Q: What surface does this nanobody cover on its target, coenzyme PQQ synthesis protein D (PqqD) from Cytophagales?

Target: MDFTATTRIKLTGSQSSSVLGNETIVLNYEVGNYYELNEIGSFIWSLIQTNGEMTVGDIETKLLDEFDVEQEVCREELTEFLNHLLNEKLIETVE

Starting nanobody: EVQLVESGGGVVQPGGSLRLSCAASGFTFSNRNMYWYRQAAGIERELIASINGGGTAYYADSVKGRFTISRDNSENTMYLQMNSLRAEDTGLYYCVKPGDSTGRFSVLPLVWGQGTLVTVSS

The predicted pose of the binder on its target:
Amino acid sequence: MDFTATTRIKLTGSQSSSVLGNETIVLNYEVGNYYELNEIGSFIWSLIQTNGEMTVGDIETKLLDEFDVEQEVCREELTEFLNHLLNEKLIETVE
Amino acid sequence: EVQLVESGGGVVQPGGSLRLSCAASGFTFSNRNMYWYRQAAGIERELIASINGGGTAYYADSVKGRFTISRDNSENTMYLQMNSLRAEDTGLYYCVKPGDSTGRFSVLPLVWGQGTLVTVSS
Repeated sequence: MDFTATTRIKLTGSQSSSVLGNETIVLNYEVGNYYELNEIGSFIWSLIQTNGEMTVGDIETKLLDEFDVEQEVCREELTEFLNHLLNEKLIETVE
Repeated sequence: EVQLVESGGGVVQPGGSLRLSCAASGFTFSNRNMYWYRQAAGIERELIASINGGGTAYYADSVKGRFTISRDNSENTMYLQMNSLRAEDTGLYYCVKPGDSTGRFSVLPLVWGQGTLVTVSS
């Protein structure tokens, strides 16, 4: 899926997460699948978790502020990451 | 083919100690985060300890101060030293790794061993 800066995202209701060190482990408890998010993935996850719902543009802005990443690389990596979360039913888009 | 083989489980009395091992093969062990999970009957799996490739360890509050995770990268083996065991530590203990991937932003499914049973009872 291609995202726009105004696409809104939230966590699905059927997951739980734990943080240990710089990583987050996420469980989709409807399917029983476990996933590791690395440091940057954990940062994105915690942003959405804390705010409840965010636009892709706001997530990108927070990433550029927090990490020394070139914008086009950030957008490419963020798009791949969010599509992985969508495919695993860990996030969903909001209309 | 990735293999994670746990051993060292058994029956022990409260206050006792056990040392679990996880023999790893089929991937580059030395640069991987590794995890111990446990599962008591009828409840969800609990992440109890992690160790990164450099040997830095983190623990869940439920085991902090009693359990020590370590690794020997030359033997492709992770360990869990469990001291001051309690009845609530009874469960199936899993060696776990993330899947392989590249990129700065990652979400990786976990790969699980078969588990080794620890029973703490008098």

A: It covers several strands and the neighbouring helices. Its CDR3 loop pairs with the target's backbone at Tyr34, Glu36 and Asn38 and sets hydrophobic side chains against the helices, while CDR1, CDR2 and framework residues rest on the strands. Numbering runs sequentially along each chain and follows no antibody scheme. All structures and outcomes here are computed, not measured.

Q: The first trial combines Asn33Leu and Tyr35Gln in the binder's CDR1. What happens?

A: Both original residues hydrogen-bond to target Glu36, and the tyrosine also lies against target Ile25. The variant scores below the starting design, which remains the running best. No reliable pose emerges, so losing those bonds is only a possible explanation.

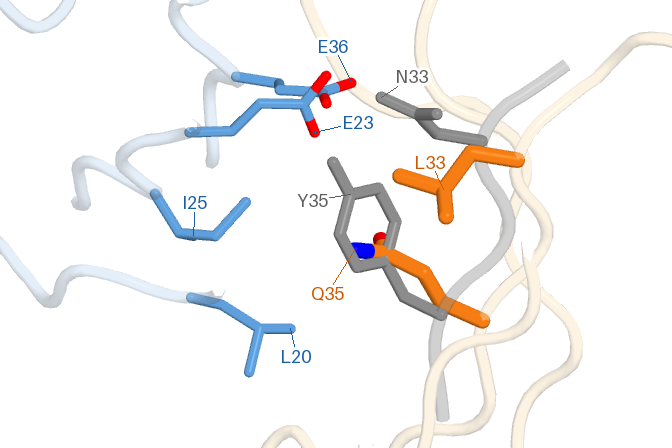
Tyr35Gln and Asn33Leu, with old side chains gray, new ones orange, and target Leu20, Glu23, Ile25 and Glu36 blue. The close-ups each come from a single predicted structure, whose polar contacts are dashed; the description keeps to bonds found in a majority of the models.

Q: What about Tyr35Arg with Arg104Lys?

A: This replaces the same tyrosine and a CDR3 arginine whose backbone bonds to target Asn38. Predicted binding is far weaker. The binder's placement is uncertain, and neither substitution can be blamed alone.

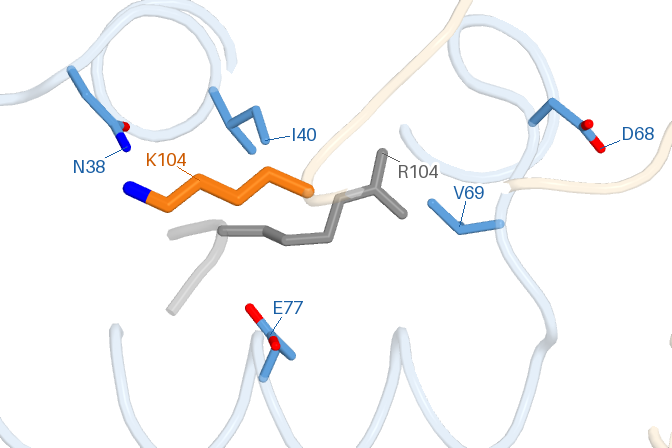
Arg104Lys near target Asn38, Val69 and Glu77.

Q: And Phe105Glu in CDR3?

A: The phenylalanine sits among the target's helices, touching Ile40, Ile44, Leu63, Cys74, Glu77, Leu78 and Phe81. This trial scores far below the running best. It gives no dependable pose, but burying a negative charge in a mostly hydrophobic pocket is probably costly.

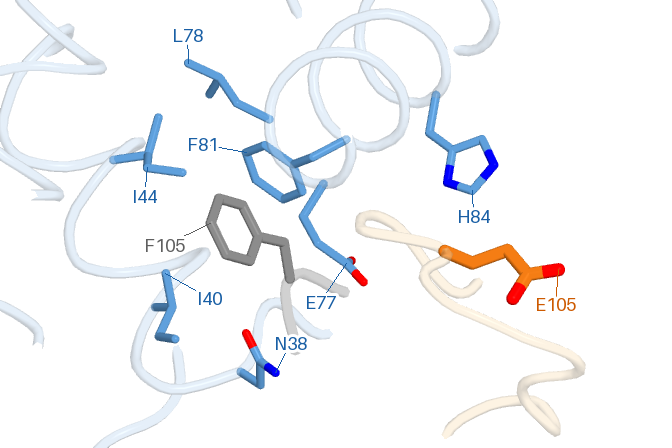
Phe105Glu laid onto the earlier pose, with target Ile40, Glu77 and Phe81.

Q: How does Tyr35Asn with Leu110Thr fare?

A: Binder Tyr35 contacts target Ile25 and Glu36. Leu110, in CDR3, covers target Ile25, Tyr34, Tyr35 and Glu36 and pairs with the backbone of target Tyr34. Predicted binding is much weaker. The geometry is unresolved, though two smaller, polar residues would plausibly cover the strands less well.

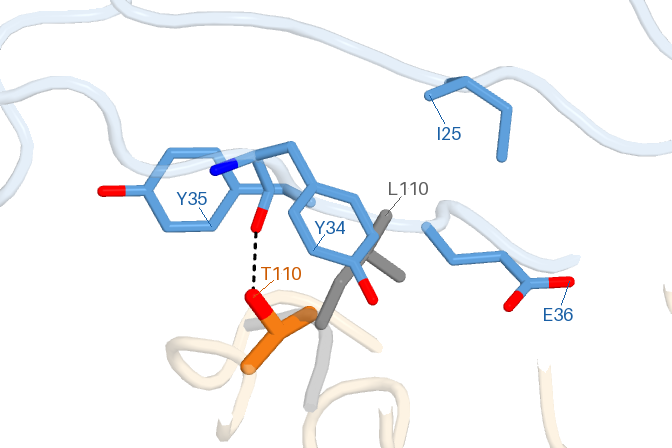
Leu110Thr beside target Ile25, Tyr34, Tyr35 and Glu36.

Q: What does Gly103Arg do?

A: This CDR3 glycine only grazes target Asn38 and Glu77. The substitution scores above the running best and is carried forward. Arginine lies against target Glu77 and Glu80, forming a salt bridge with the former, so its charge likely suits this acidic helix. Contacts shift elsewhere too, and binder Asn33 loses its bond to target Glu36.

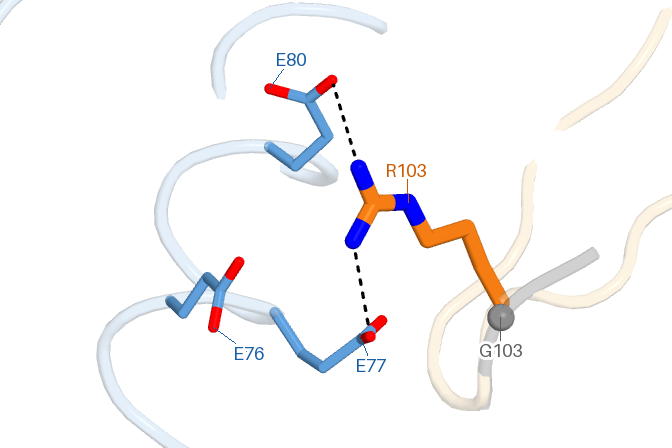
Gly103Arg with target Glu76, Glu77 and Glu80.

Q: What comes of Leu108Pro?

A: This CDR3 leucine shares a backbone hydrogen bond with target Glu36. Predicted binding is far weaker than for the running best. No trustworthy pose results, but proline lacks an amide hydrogen and restricts the backbone, which could disrupt the pairing.

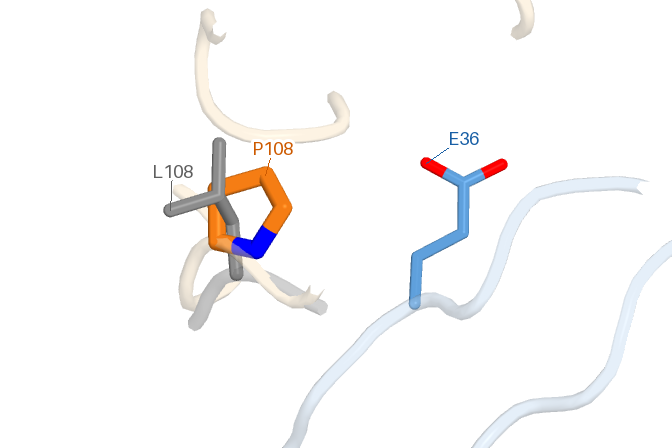
Leu108Pro beside target Glu36.

Q: And Tyr58Leu together with Leu110Trp?

A: Tyr58 in CDR2 rests on target Leu20, while binder Leu110 touches target Tyr34 and Tyr35. The pair scores far below the running best. Its contacts cannot be placed reliably; tryptophan may crowd the strand, but its effect is not isolated.

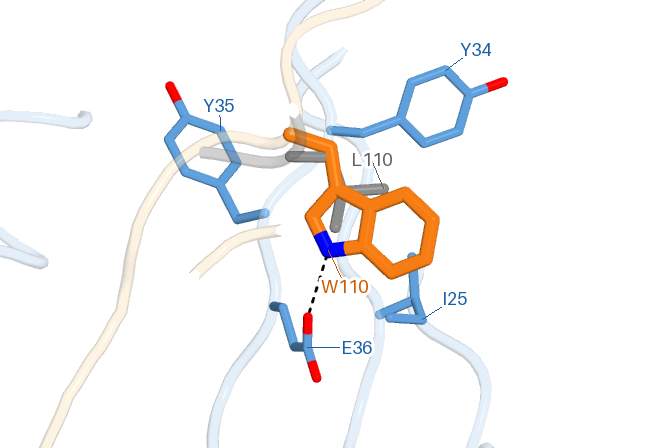
Leu110Trp with target Ile25, Tyr34, Tyr35 and Glu36.

Q: How about Leu108Phe?

A: The leucine's contact is its backbone bond to target Glu36. Phenylalanine makes predicted binding much weaker. The bond survives, the ring lies against that glutamate, and other contacts are gained, so the contacts do not explain the drop.

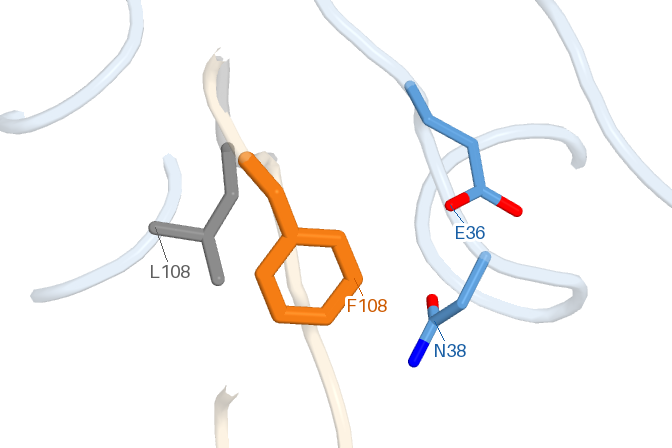
Leu108Phe near target Glu36 and Asn38.

Q: What happens with Phe105Val?

A: The original ring fills the pocket between the target's helices. Valine scores about level with the running best, which keeps phenylalanine. It reaches only target Ile40, Glu77 and Phe81, suggesting that a smaller hydrophobic group can suffice here.

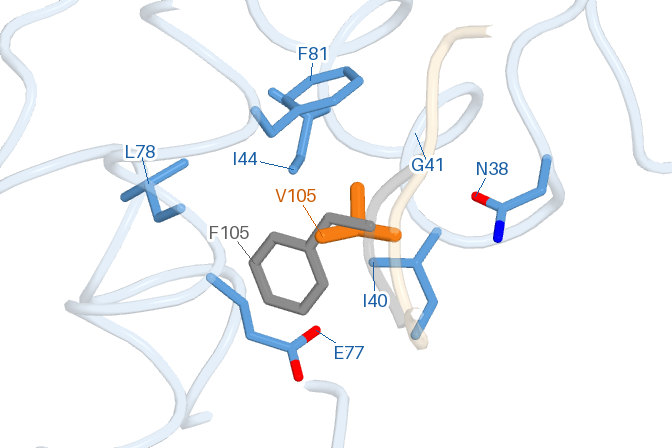
Phe105Val among target Ile40, Ile44, Glu77 and Phe81.

Q: And Ser106Tyr?

A: This CDR3 serine touches target Asn38 and holds it through backbone hydrogen bonds. Predicted binding is weaker. Tyrosine keeps the same contacts, leaving the cause unclear, although its bulk brings no new partner.

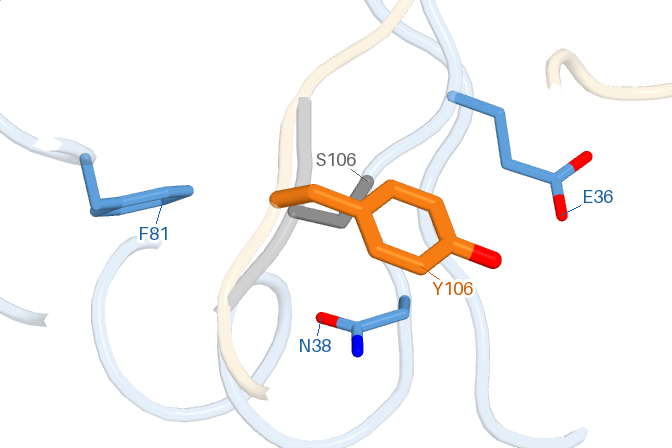
Ser106Tyr with target Glu36, Asn38 and Phe81.

Q: How does Phe105Trp compare?

A: Phenylalanine touches the pocket's lining, including target Phe81. Tryptophan scores far below the running best. It stays in the pocket but loses that contact, and binder Ser106 loses its backbone pairing with target Asn38 despite new bonds to that residue. The larger ring probably displaces the loop.

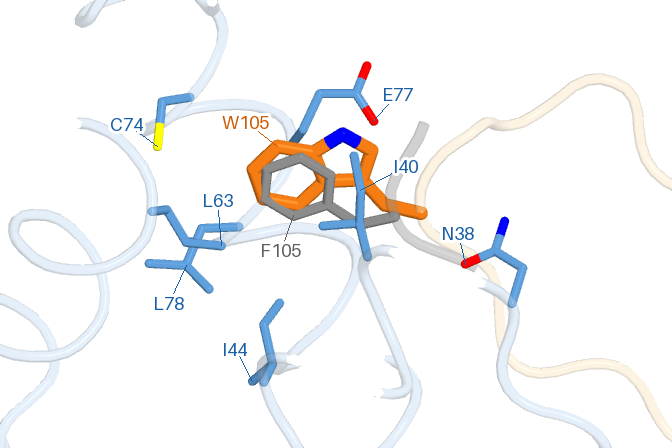
Phe105Trp among target Ile40, Ile44, Leu63, Cys74 and Leu78.

Q: What about Leu108Tyr?

A: Again, the leucine pairs with the backbone of target Glu36. Predicted binding turns out far weaker. The pairing persists, and scattered contact changes elsewhere offer no clear cause. Taken with phenylalanine, this suggests that aromatic rings suit the position poorly.

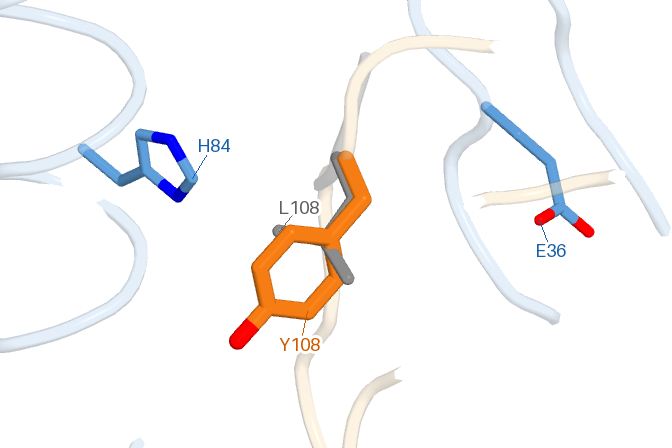
Leu108Tyr near target Glu36 and His84.

Q: What does Pro98Thr change?

A: This proline, early in CDR3, rests against target Glu36. The variant scores below the running best. Threonine keeps the contact and adds a hydrogen bond to the glutamate, so the cost may come from losing proline's rigidity.

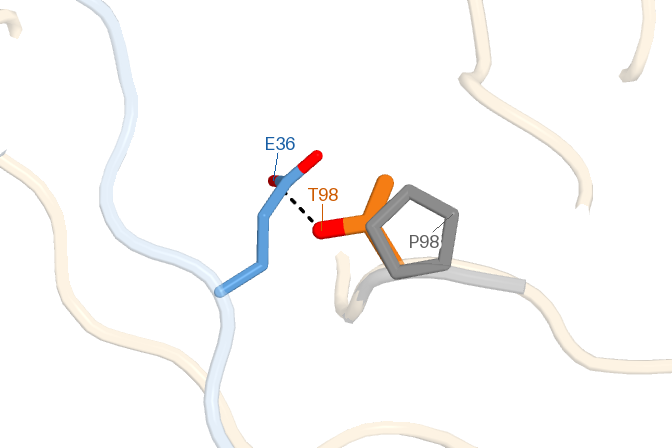
Pro98Thr beside target Glu36.

Q: And Pro109Leu?

A: This CDR3 proline lies on target Tyr35. Predicted binding is stronger, and the substitution joins Gly103Arg in the running best. Leucine touches both Asn33 and Tyr35 of the target, while the binder's own Asn33 regains its bond to target Glu36. Broader coverage of the strand likely helps.

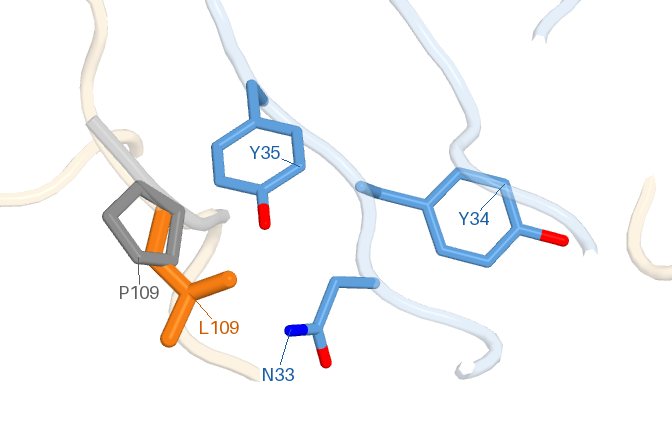
Pro109Leu with target Asn33, Tyr34 and Tyr35.

Q: How does Ser106Asn with Leu108Thr do?

A: The serine hydrogen-bonds to target Asn38, and the leucine to target Glu36. Together the substitutions score above the running best, and both are kept. The backbone bonds remain, and asparagine rests against target Asn38 where serine made a side-chain bond. Threonine's preference for extended backbones may help, but neither change can take the credit alone.

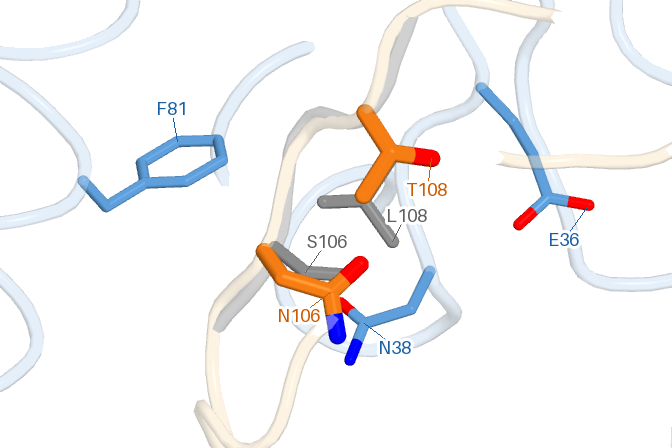
Ser106Asn and Leu108Thr with target Glu36, Asn38 and Phe81.

Q: What about Val107Tyr with Thr108His?

A: The CDR3 valine nestles among target Tyr35, Leu37, Phe81, His84 and Leu85, and the threonine pairs with target Glu36. Predicted binding is far weaker. No convincing pose appears; tyrosine may overfill the valine's niche, or histidine may be another unsuitable ring at binder position 108.

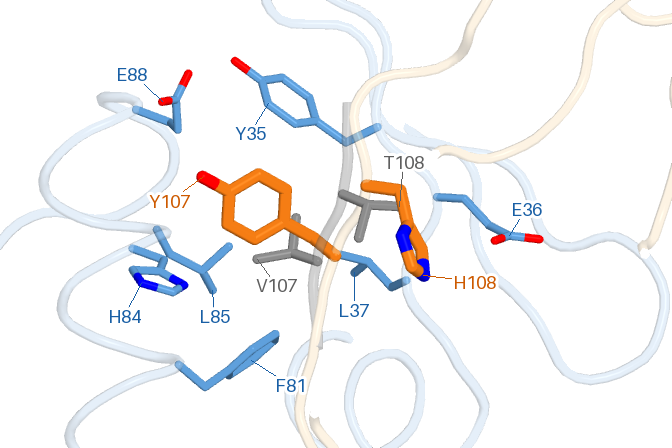
Val107Tyr and Thr108His near target Glu36, Leu37, Phe81 and His84.

Q: And Arg104Ser with Asn106Asp?

A: Both original residues bond through their backbones to target Asn38, and the arginine also touches and bonds to target Glu77. This trial scores far below the running best. Binder positions 104 and 105 lose their bonds to target Glu77, and binder Arg103 loses a salt bridge it had acquired with target Glu80. Removing positive charge while adding negative charge probably suits this acidic area badly.

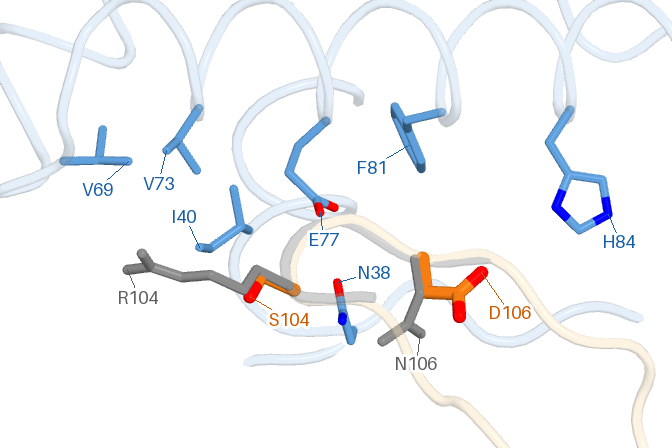
Asn106Asp and Arg104Ser with target Asn38, Glu77 and Phe81.

Q: What happens with Tyr35Glu in the binder?

A: The tyrosine lies against target Ile25 and Glu36 and hydrogen-bonds to the latter. Predicted binding is much weaker. The new carboxylate sits close to target Glu36, and binder Asn33 loses its bonds to target Glu23 and Glu36. Repulsion between like charges is the likely reason.

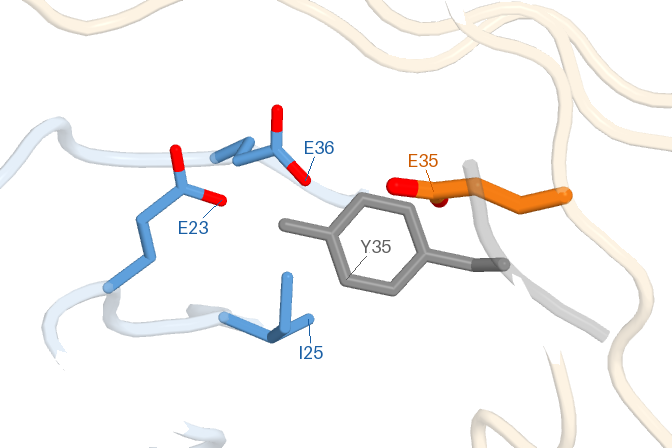
Tyr35Glu beside target Glu23, Ile25 and Glu36.

Q: How does Phe105Arg with Leu110Asn fare?

A: The phenylalanine occupies the helical pocket, and the leucine covers target Ile25 and Tyr34 through Glu36. The variant scores far below the running best. Its pose is undetermined, but making two hydrophobic anchors charged or polar plausibly costs packing at both sites.

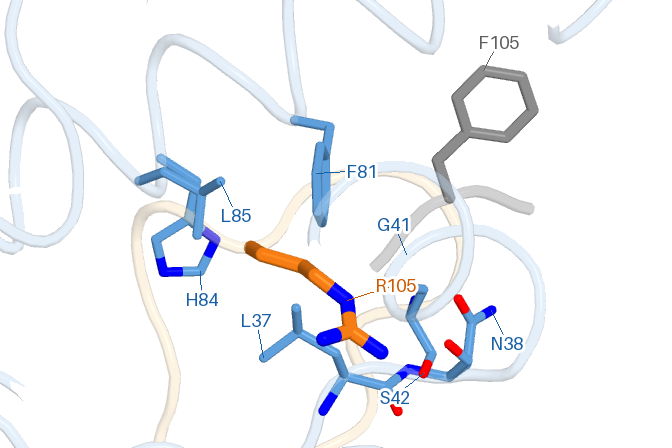
Phe105Arg laid onto the earlier pose, with target Leu37, Asn38 and Phe81.

Q: Which design comes out best overall?

A: The one carrying Gly103Arg, Ser106Asn, Leu108Thr and Pro109Leu. It scores far above the start, and its interface is predicted with confidence.

Its sequence: EVQLVESGGGVVQPGGSLRLSCAASGFTFSNRNMYWYRQAAGIERELIASINGGGTAYYADSVKGRFTISRDNSENTMYLQMNSLRAEDTGLYYCVKPGDSTRRFNVTLLVWGQGTLVTVSS

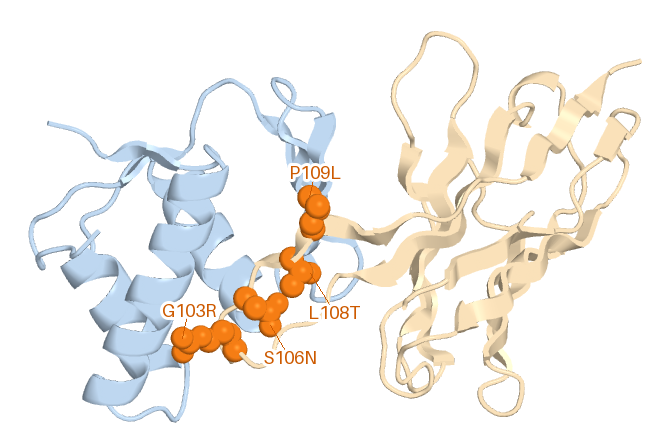
The whole final complex, with the target pale blue, the binder pale orange, and side chains that differ from the start as orange spheres.

Q: What does this target want from a binder?

A: The predictions favor a CDR3 whose backbone, at positions 106, 108 and 110, pairs with target Asn38, Glu36 and Tyr34. Hydrophobic binder side chains anchor that stretch: phenylalanine or valine at 105, valine at 107, and leucines at 109 and 110. They also favor arginine at binder position 103, facing target Glu77 and Glu80, and the combination of asparagine at 106 with threonine at 108. Binder Tyr35 and Pro98 are best kept against target Glu36, and binder Asn33 and Arg104 look useful too, though they change only in paired substitutions.

On the binder, the predictions disfavor charge or tryptophan at 105, proline or aromatic rings at 108, tyrosine at 106, and added negative charge near the target's glutamates. Extra contacts alone are a poor guide, since several variants gain them and still have weaker predicted binding.